User: The target is the bacterial ribonuclease VapC.

Target sequence: MTGDVKPVFVDTNILVYASTVRSPLHQVARQALQQRYDSGAELWISRQILREYLATLTRSQSFTDPLPMETLLEEIQVYQSRFRVAEDNAQVTASLLALMQQVSVGGKQVHDANIVATMQAYGIEQLLTHNTIDFERFATLITVLPLGE

Starting binder: MDLEKLSQEELKEVLRELKEKAEEIIKKNPDEYQIQFMSDAIDMALAPGMKNKEFFRLVIRLFIKRFMQ

Co-folded model of the target and the binder:
Amino acid sequence: MTGDVKPVFVDTNILVYASTVRSPLHQVARQALQQRYDSGAELWISRQILREYLATLTRSQSFTDPLPMETLLEEIQVYQSRFRVAEDNAQVTASLLALMQQVSVGGKQVHDANIVATMQAYGIEQLLTHNTIDFERFATLITVLPLGE
Amino acid sequence: MDLEKLSQEELKEVLRELKEKAEEIIKKNPDEYQIQFMSDAIDMALAPGMKNKEFFRLVIRLFIKRFMQ
Repeated sequence: MTGDVKPVFVDTNILVYASTVRSPLHQVARQALQQRYDSGAELWISRQILREYLATLTRSQSFTDPLPMETLLEEIQVYQSRFRVAEDNAQVTASLLALMQQVSVGGKQVHDANIVATMQAYGIEQLLTHNTIDFERFATLITVLPLGE
Repeated sequence: MDLEKLSQEELKEVLRELKEKAEEIIKKNPDEYQIQFMSDAIDMALAPGMKNKEFFRLVIRLFIKRFMQ
């Protein structure tokens, strides 16, 4: 019975911690991804996640050593090839608008809602994230898998 | 090396060899970002059920580019 493992959508913070060697969450994030790799789970991201990763890593003068741009762009190639990549298309927007009729969100929370809308458009039920509080309002719609433990 | 001609299992064997080389490099530079990222990328490629040969070739090419030239 191969292929029984449900897909998992990976939030930006997981990728950032997994790639940041000096973060106290580095090993926990790597282990969380490794467990899903080993189980055969399809891991998903979206174009939004890739943009958020780029935004975080290009702010490196704030928190981490700067990366050469070539290195960062090659990392994007790896992530695009390894993960299933959801598009930020018209169906996702339609799902977002429907979601906003069901759940009260505003301002920056719309970005988190767009992650959930992407998951709905692609039939993904599980989200791996460290920001579990930010997704509590969606807990009846998705399964939030916390980082750690 | 002509990675286009290698089978899936041959590509995975190359990746296992590169994983051993990555572990040697990590012993010398345990906090180096680039080797840690590439070690993780090899783990992604070797995950059970992974069948994407183009991904295997990408990881192999990047490793060779960064650490073997």

All structures and binding effects discussed here are computed predictions, not laboratory measurements.

In the first step, does the binder gain or lose affinity with D31->S, A41->G and R66->F?

Advisor: It is predicted to lose affinity, and no reliable complex emerges. Binder D31, in a loop, grazes target V21, and A41 in helix 2 grazes target V78. R66 in helix 3 makes a salt bridge with target E74, which phenylalanine cannot do. Glycine may also loosen the helix, but no one mutation can be blamed.

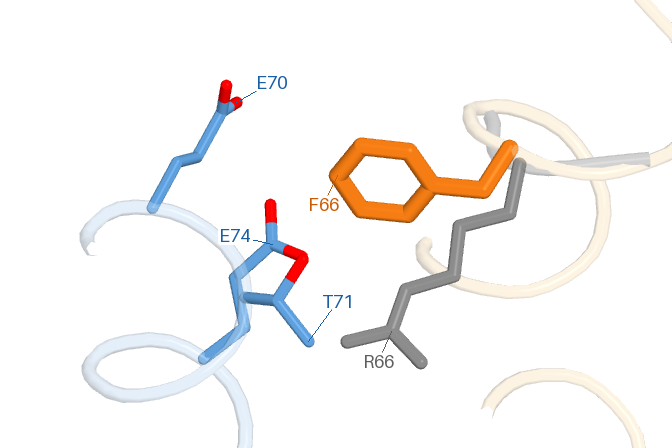
R66->F overlaid on the earlier pose, with the old side chain gray, the new one orange, and target E70, T71 and E74 blue. Dashes in these pictures mark polar contacts in a single prediction; the text follows the consensus of the predictions, so the two can differ.

User: Do Q34->V, D40->E and N52->T make the binder stickier?

Advisor: No, much less sticky in the prediction, with no dependable pose. Valine cannot keep binder Q34's hydrogen bond to target T71. Glutamate retains the charge D40 pairs with target R30, but its length may disturb the fit. N52 only brushes target S81. Their separate effects are unknown.

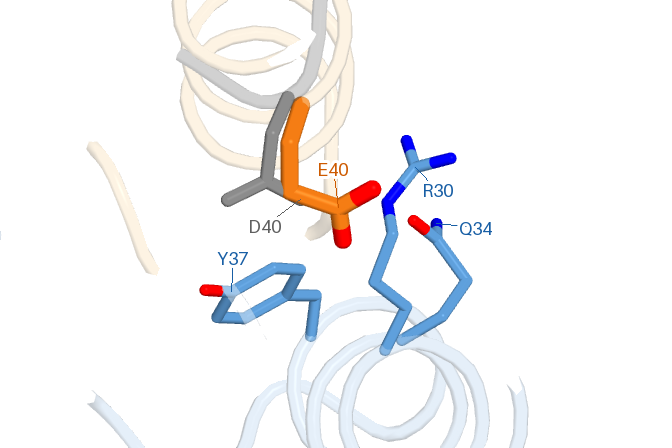
D40->E overlaid on the earlier pose, beside target R30, Q34 and Y37.

User: Evaluate Q36->N: better binder, worse or equivalent?

Advisor: A better binder, as modelled, and it becomes the incumbent. This helix 2 residue rests against target V21 both before and after. The shorter amide may fit more comfortably, though the contacts do not explain the gain.

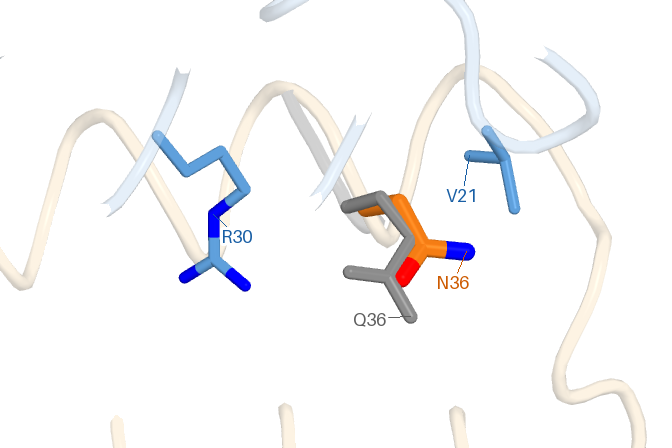
Q36->N beside target V21 and R30.

User: Is Y33->R an upgrade or a downgrade?

Advisor: A large predicted downgrade. Binder Y33, in helix 2, lies against target S19, L67 and E75 and hydrogen-bonds to Y53 and E75. Arginine could in principle pair with E75, but the variant has no trustworthy pose. In this background, the ring's packing may be hard to spare.

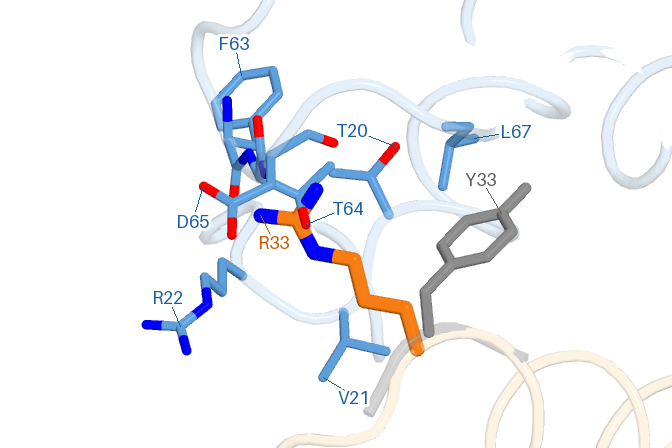
Y33->R overlaid on the earlier pose, near target T20, V21, R22 and L67.

User: Would binding suffer with E54->K?

Advisor: Yes, it is expected to suffer badly, and the placement becomes uncertain. Binder E54 in helix 3 only skims target S81, so its contacts do not account for this. The charge reversal might be unfavorable near target R82.

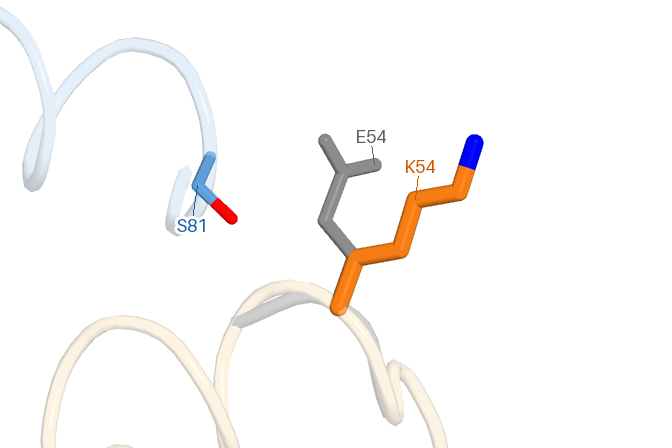
E54->K overlaid on the earlier pose, beside target S81.

User: How does D40->Y affect the bound state?

Advisor: It is strongly stabilised in the model, making this the incumbent. Binder D40, in helix 2, forms salt bridges with target R30 and R82. Tyrosine gives those up and nestles against target A18, R30 and Y79, suggesting that filling this space is worth more than pairing charges.

Elsewhere, binder Y33 gains contact with target T20, F37 with target S19, and M44 adds a backbone hydrogen bond to target R82. Binder N52 loses its hydrogen bond to the backbone of target S81.

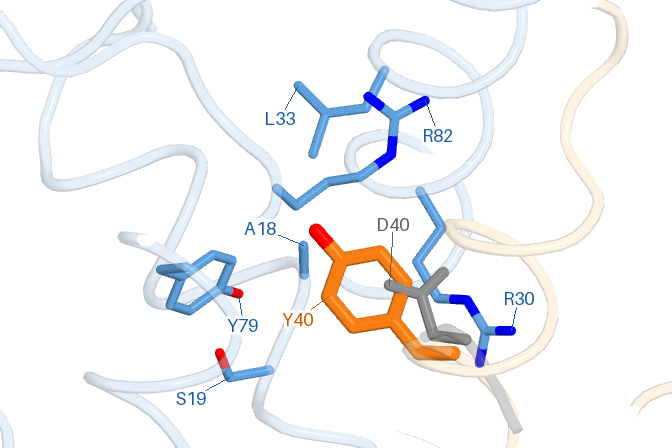
D40->Y among target A18, R30, Y79 and R82.

User: Is affinity gained or lost with Y33->R, K51->N and R66->H?

Advisor: Gained, the prediction says, and all three enter the incumbent. Binder R33 keeps tyrosine's packing on target S19 and L67, hydrogen-bonds to T20 and Y53, and turns the hydrogen bond with E75 into a salt bridge. H66 trades salt bridges with target E70 and E74 for packing and a hydrogen bond at E74. Loop position 51 has no lasting target contact either way, and binder Q34 loses its bond to target T71.

Y33->R fares badly alone in the earlier background, so Y40 or the accompanying mutations may let it settle. The credit cannot be divided.

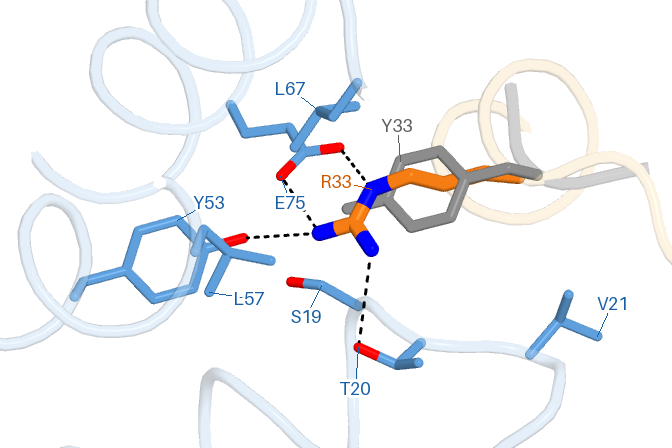
Y33->R among target S19, T20, Y53, L67 and E75.

User: Does N36->I make it stickier?

Advisor: No, it is computed to be far less sticky, without a convincing pose. A hydrophobic residue might seem a good partner for target V21, which binder N36 touches. But isoleucine branches close to the backbone and may crowd a spot that suits a small amide.

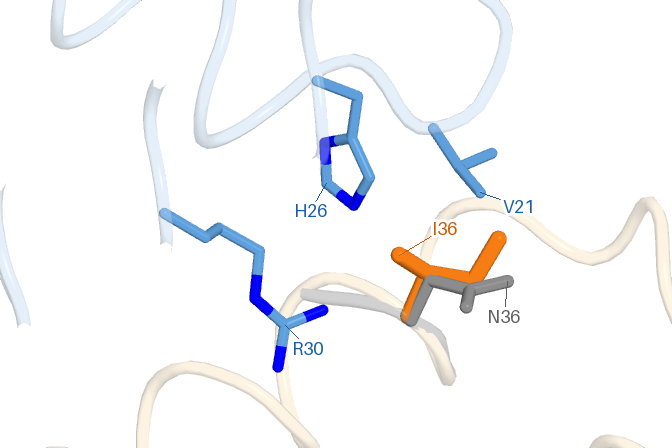
N36->I overlaid on the earlier pose, near target V21, H26 and R30.

User: Are Q34->L, F37->K and L62->K together better, worse or equivalent?

Advisor: Much worse by prediction, with no well-defined complex. Binder F37 in helix 2 packs against target S19, E75, V78 and Y79, so trading its ring for a flexible, charged chain is a plausible cause. However, Q34, which grazes target T71 and E74, and L62, which leans on E74, change too.

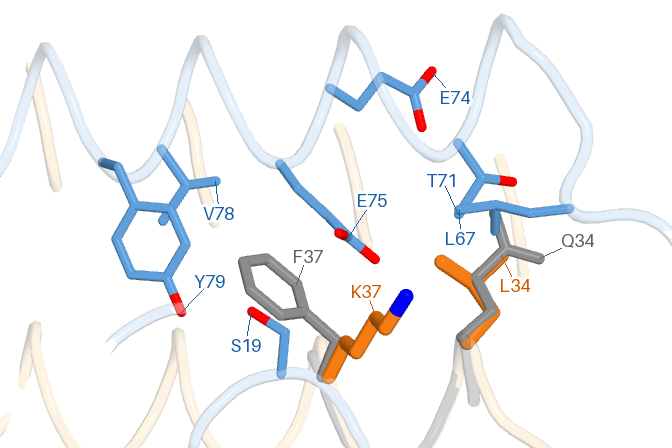
F37->K and Q34->L overlaid on the earlier pose, near target T71, E75, V78 and Y79.

User: Upgrade or downgrade for R33->L?

Advisor: A modelled downgrade. Leucine packs against target T20 and L67, and binder Y40 picks up contact with the target's L33. But arginine's hydrogen bonds to target T20 and Y53 and its salt bridge with E75 disappear. Packing apparently replaces only part of what arginine supplies.

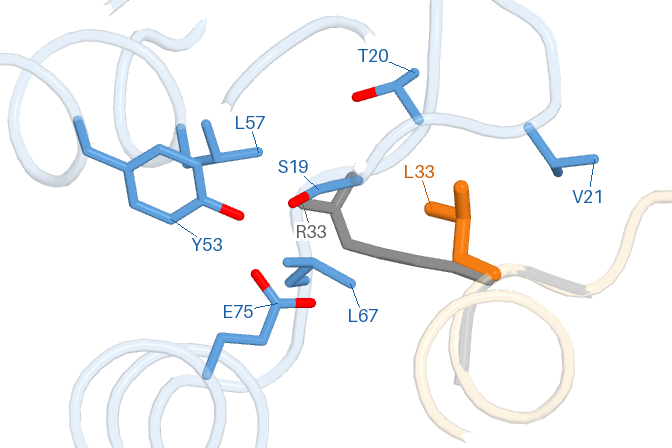
R33->L among target T20, Y53, L67 and E75.

User: Would R33->S hurt binding?

Advisor: Yes, severely, according to the prediction. Serine just reaches target L67 and keeps none of arginine's polar bonds. Its larger loss compared with leucine suggests that this site rewards length and bulk as well as polar partners.

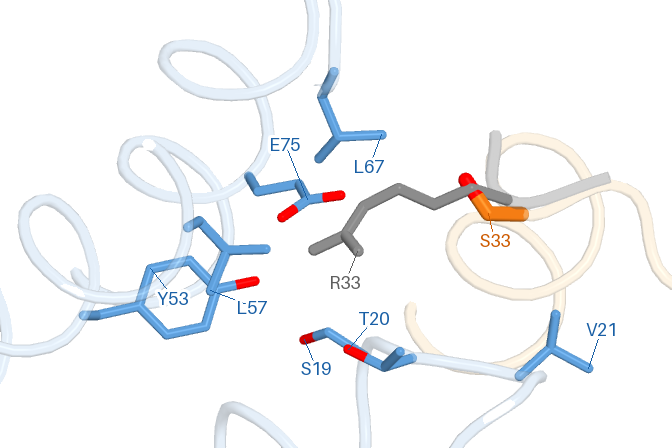
R33->S among target S19, T20, Y53, L67 and E75.

User: What do K19->R, R33->E and L58->V do to the bound state?

Advisor: They greatly destabilise it in the model, leaving no credible pose. Binder position 19, in helix 1, stays positive near target R30. Glutamate at 33 would face target E75 with a like charge, and valine shortens the helix 3 side chain resting on target Q77 and V78. Any of these could contribute.

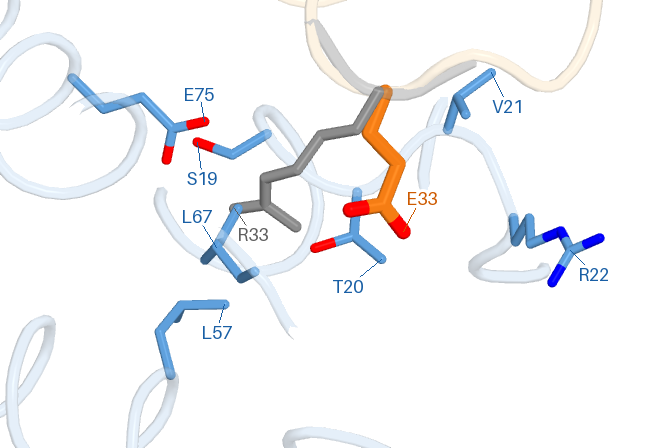
R33->E overlaid on the earlier pose, near target S19, T20, L67 and E75.

User: Do Q34->W, M44->F and K65->E raise or lower affinity?

Advisor: They lower predicted affinity sharply, and the pose is unresolved. Binder M44 in helix 2 fits against target Y37 and R82, where a rigid ring may not. Tryptophan adds bulk near target T71 and E74. Glutamate would turn binder K65's salt bridges with target E70 and E74 into repulsion. The combination hides which matters most.

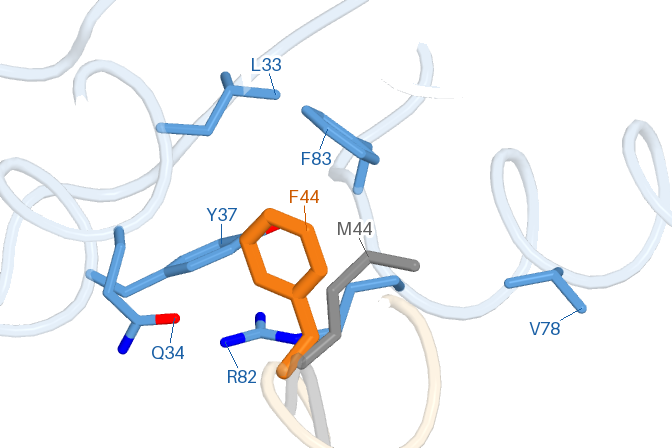
M44->F overlaid on the earlier pose, near target Y37, V78, R82 and F83.

User: Is the binder stickier with F55->P?

Advisor: No, about equally sticky as computed, so the incumbent stays. Binder F55 in helix 3 covers target V78, S81 and R82, while proline touches only S81. Meanwhile, binder M44 gains packing on target Y79, and P48 a backbone hydrogen bond to target R82. That rearrangement may offset the lost ring.

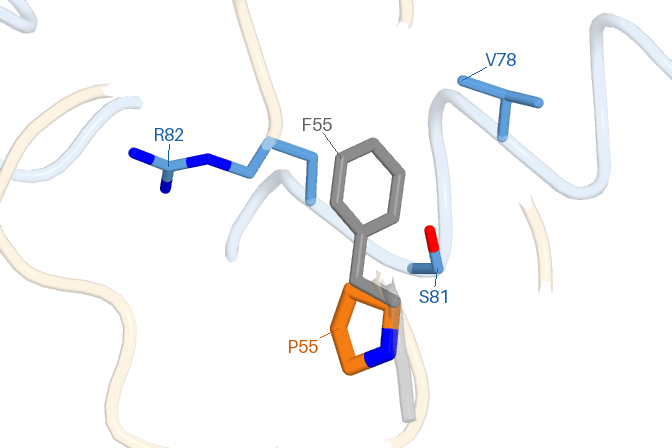
F55->P beside target V78, S81 and R82.

User: Evaluate K19->V, R33->Q and F37->K.

Advisor: A far worse binder in the prediction, despite new polar contacts. Valine removes the like charge near target R30. Binder Q33 touches target L67 and hydrogen-bonds to the D65 backbone. K37 takes over the salt bridge with target E75, touches L67 and hydrogen-bonds to S19, while binder N52 regains its bond to target S81.

Lost are the ring's packing on target V78 and Y79 and arginine's bonds to T20 and Y53. These probably outweigh the gains, though no mutation is isolated.

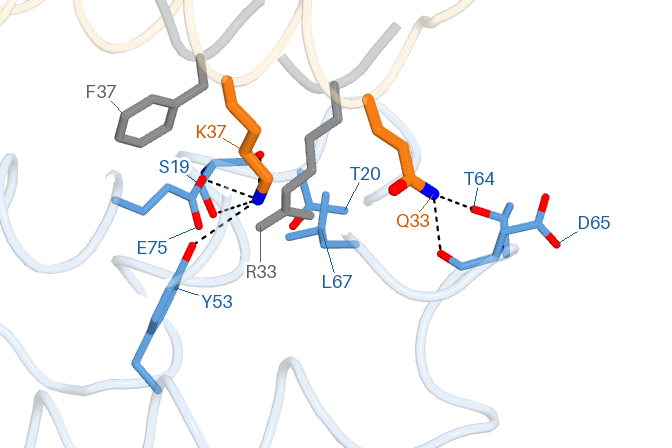
F37->K and R33->Q among target S19, D65, L67 and E75.

User: Are Y40->F, P48->Y and F55->W an upgrade or a downgrade?

Advisor: A steep predicted downgrade, with no reliable placement. Binder position 40 keeps a ring for target A18, R30 and Y79 but loses its hydroxyl. Tyrosine replaces a loop proline that brushes target Y37 and D38, and tryptophan may crowd target V78, S81 and R82. This does not establish that the hydroxyl is needed.

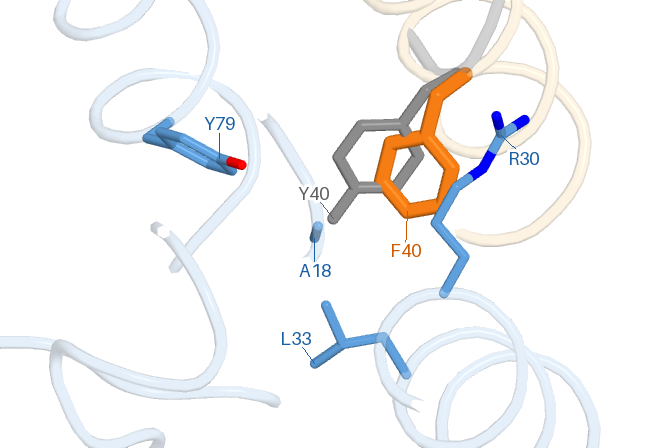
Y40->F overlaid on the earlier pose, among target A18, R30, L33 and Y79.

User: Would binding suffer with F55->V?

Advisor: Yes, it is expected to suffer greatly, and no firm pose appears. Valine is too small to cover target V78, S81 and R82 as phenylalanine does. Yet proline is tolerated, so size alone cannot explain it. Perhaps valine does not permit the same compensating rearrangement.

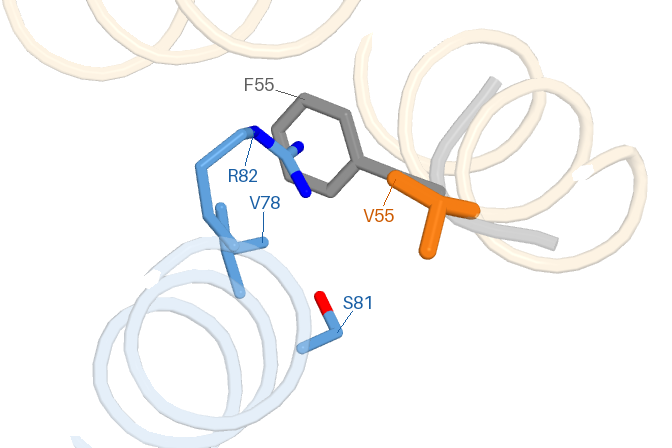
F55->V beside target V78, S81 and R82.

User: How would you characterise the effect of L58->Q on the bound state?

Advisor: It is heavily destabilised in the model, with the binder's position uncertain. Binder L58 sits against target Q77 and V78. A polar amide is probably a poor cover for that valine, and it may also weaken the binder's own helix packing.

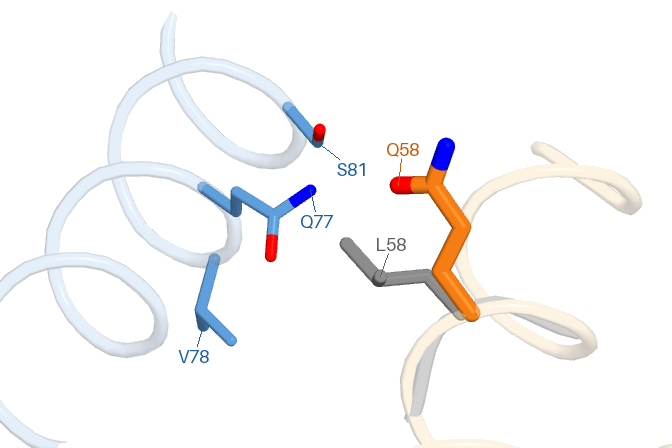
L58->Q overlaid on the earlier pose, beside target Q77, V78 and S81.

User: Does Y40->D gain or lose affinity?

Advisor: It loses a great deal of predicted affinity and yields no dependable complex. Restoring aspartate could recover a salt bridge with target R30, but removes the ring lying against A18 and Y79. This agrees with the earlier gain from the opposite mutation.

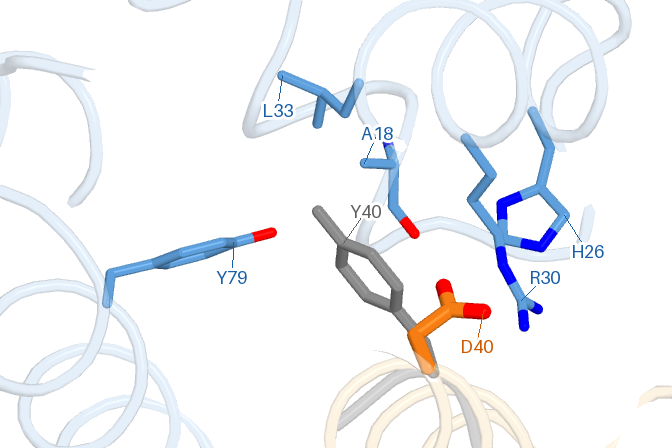
Y40->D overlaid on the earlier pose, among target A18, R30, L33 and Y79.

User: Which design is best overall, and what does this target want?

Advisor: The incumbent, carrying Y33->R, Q36->N, D40->Y, K51->N and R66->H, has a confidently modelled interface and is predicted to bind far better than the start.

Final binder: MDLEKLSQEELKEVLRELKEKAEEIIKKNPDERQINFMSYAIDMALAPGMNNKEFFRLVIRLFIKHFMQ

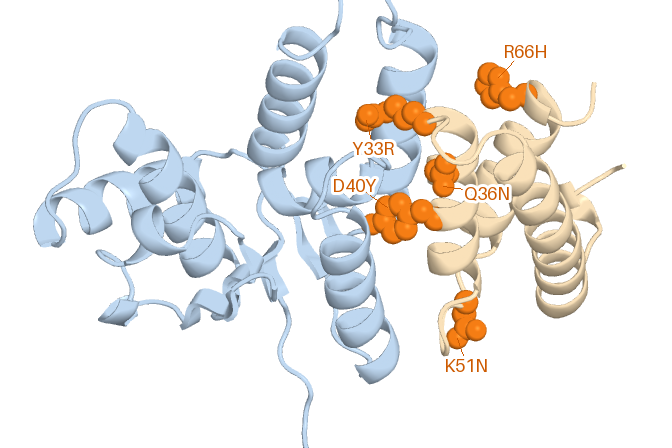
The final complex, with the target pale blue, the binder pale orange, and side chains that differ from the start as orange spheres.

The predictions favor an interface led by binder helix 2. The clearest preference is tyrosine at 40, against target A18, R30 and Y79. In the final background, position 33 does best with a long, positive arginine reaching target T20, Y53 and E75, and position 36 favors a small amide beside target V21. Binder F37 on target V78 and Y79, and M44 on target Y37 and R82, look worth keeping, though they change only in combinations. Binder D43 pairs with target R30 but is untested.

In helix 3, they favor hydrophobic leucine at 58 and phenylalanine or proline at 55, near target V78 and S81. Binder K65 and H66 offer charged and polar partners for the acidic patch at target E70 and E74, although their individual value is unresolved.

The predictions disfavor aspartate at 40, serine or leucine at 33, isoleucine at 36, lysine at 54, valine at 55 and glutamine at 58. They also caution against placing negative charge opposite the target's glutamates or trading aromatic packing for extra polar contacts.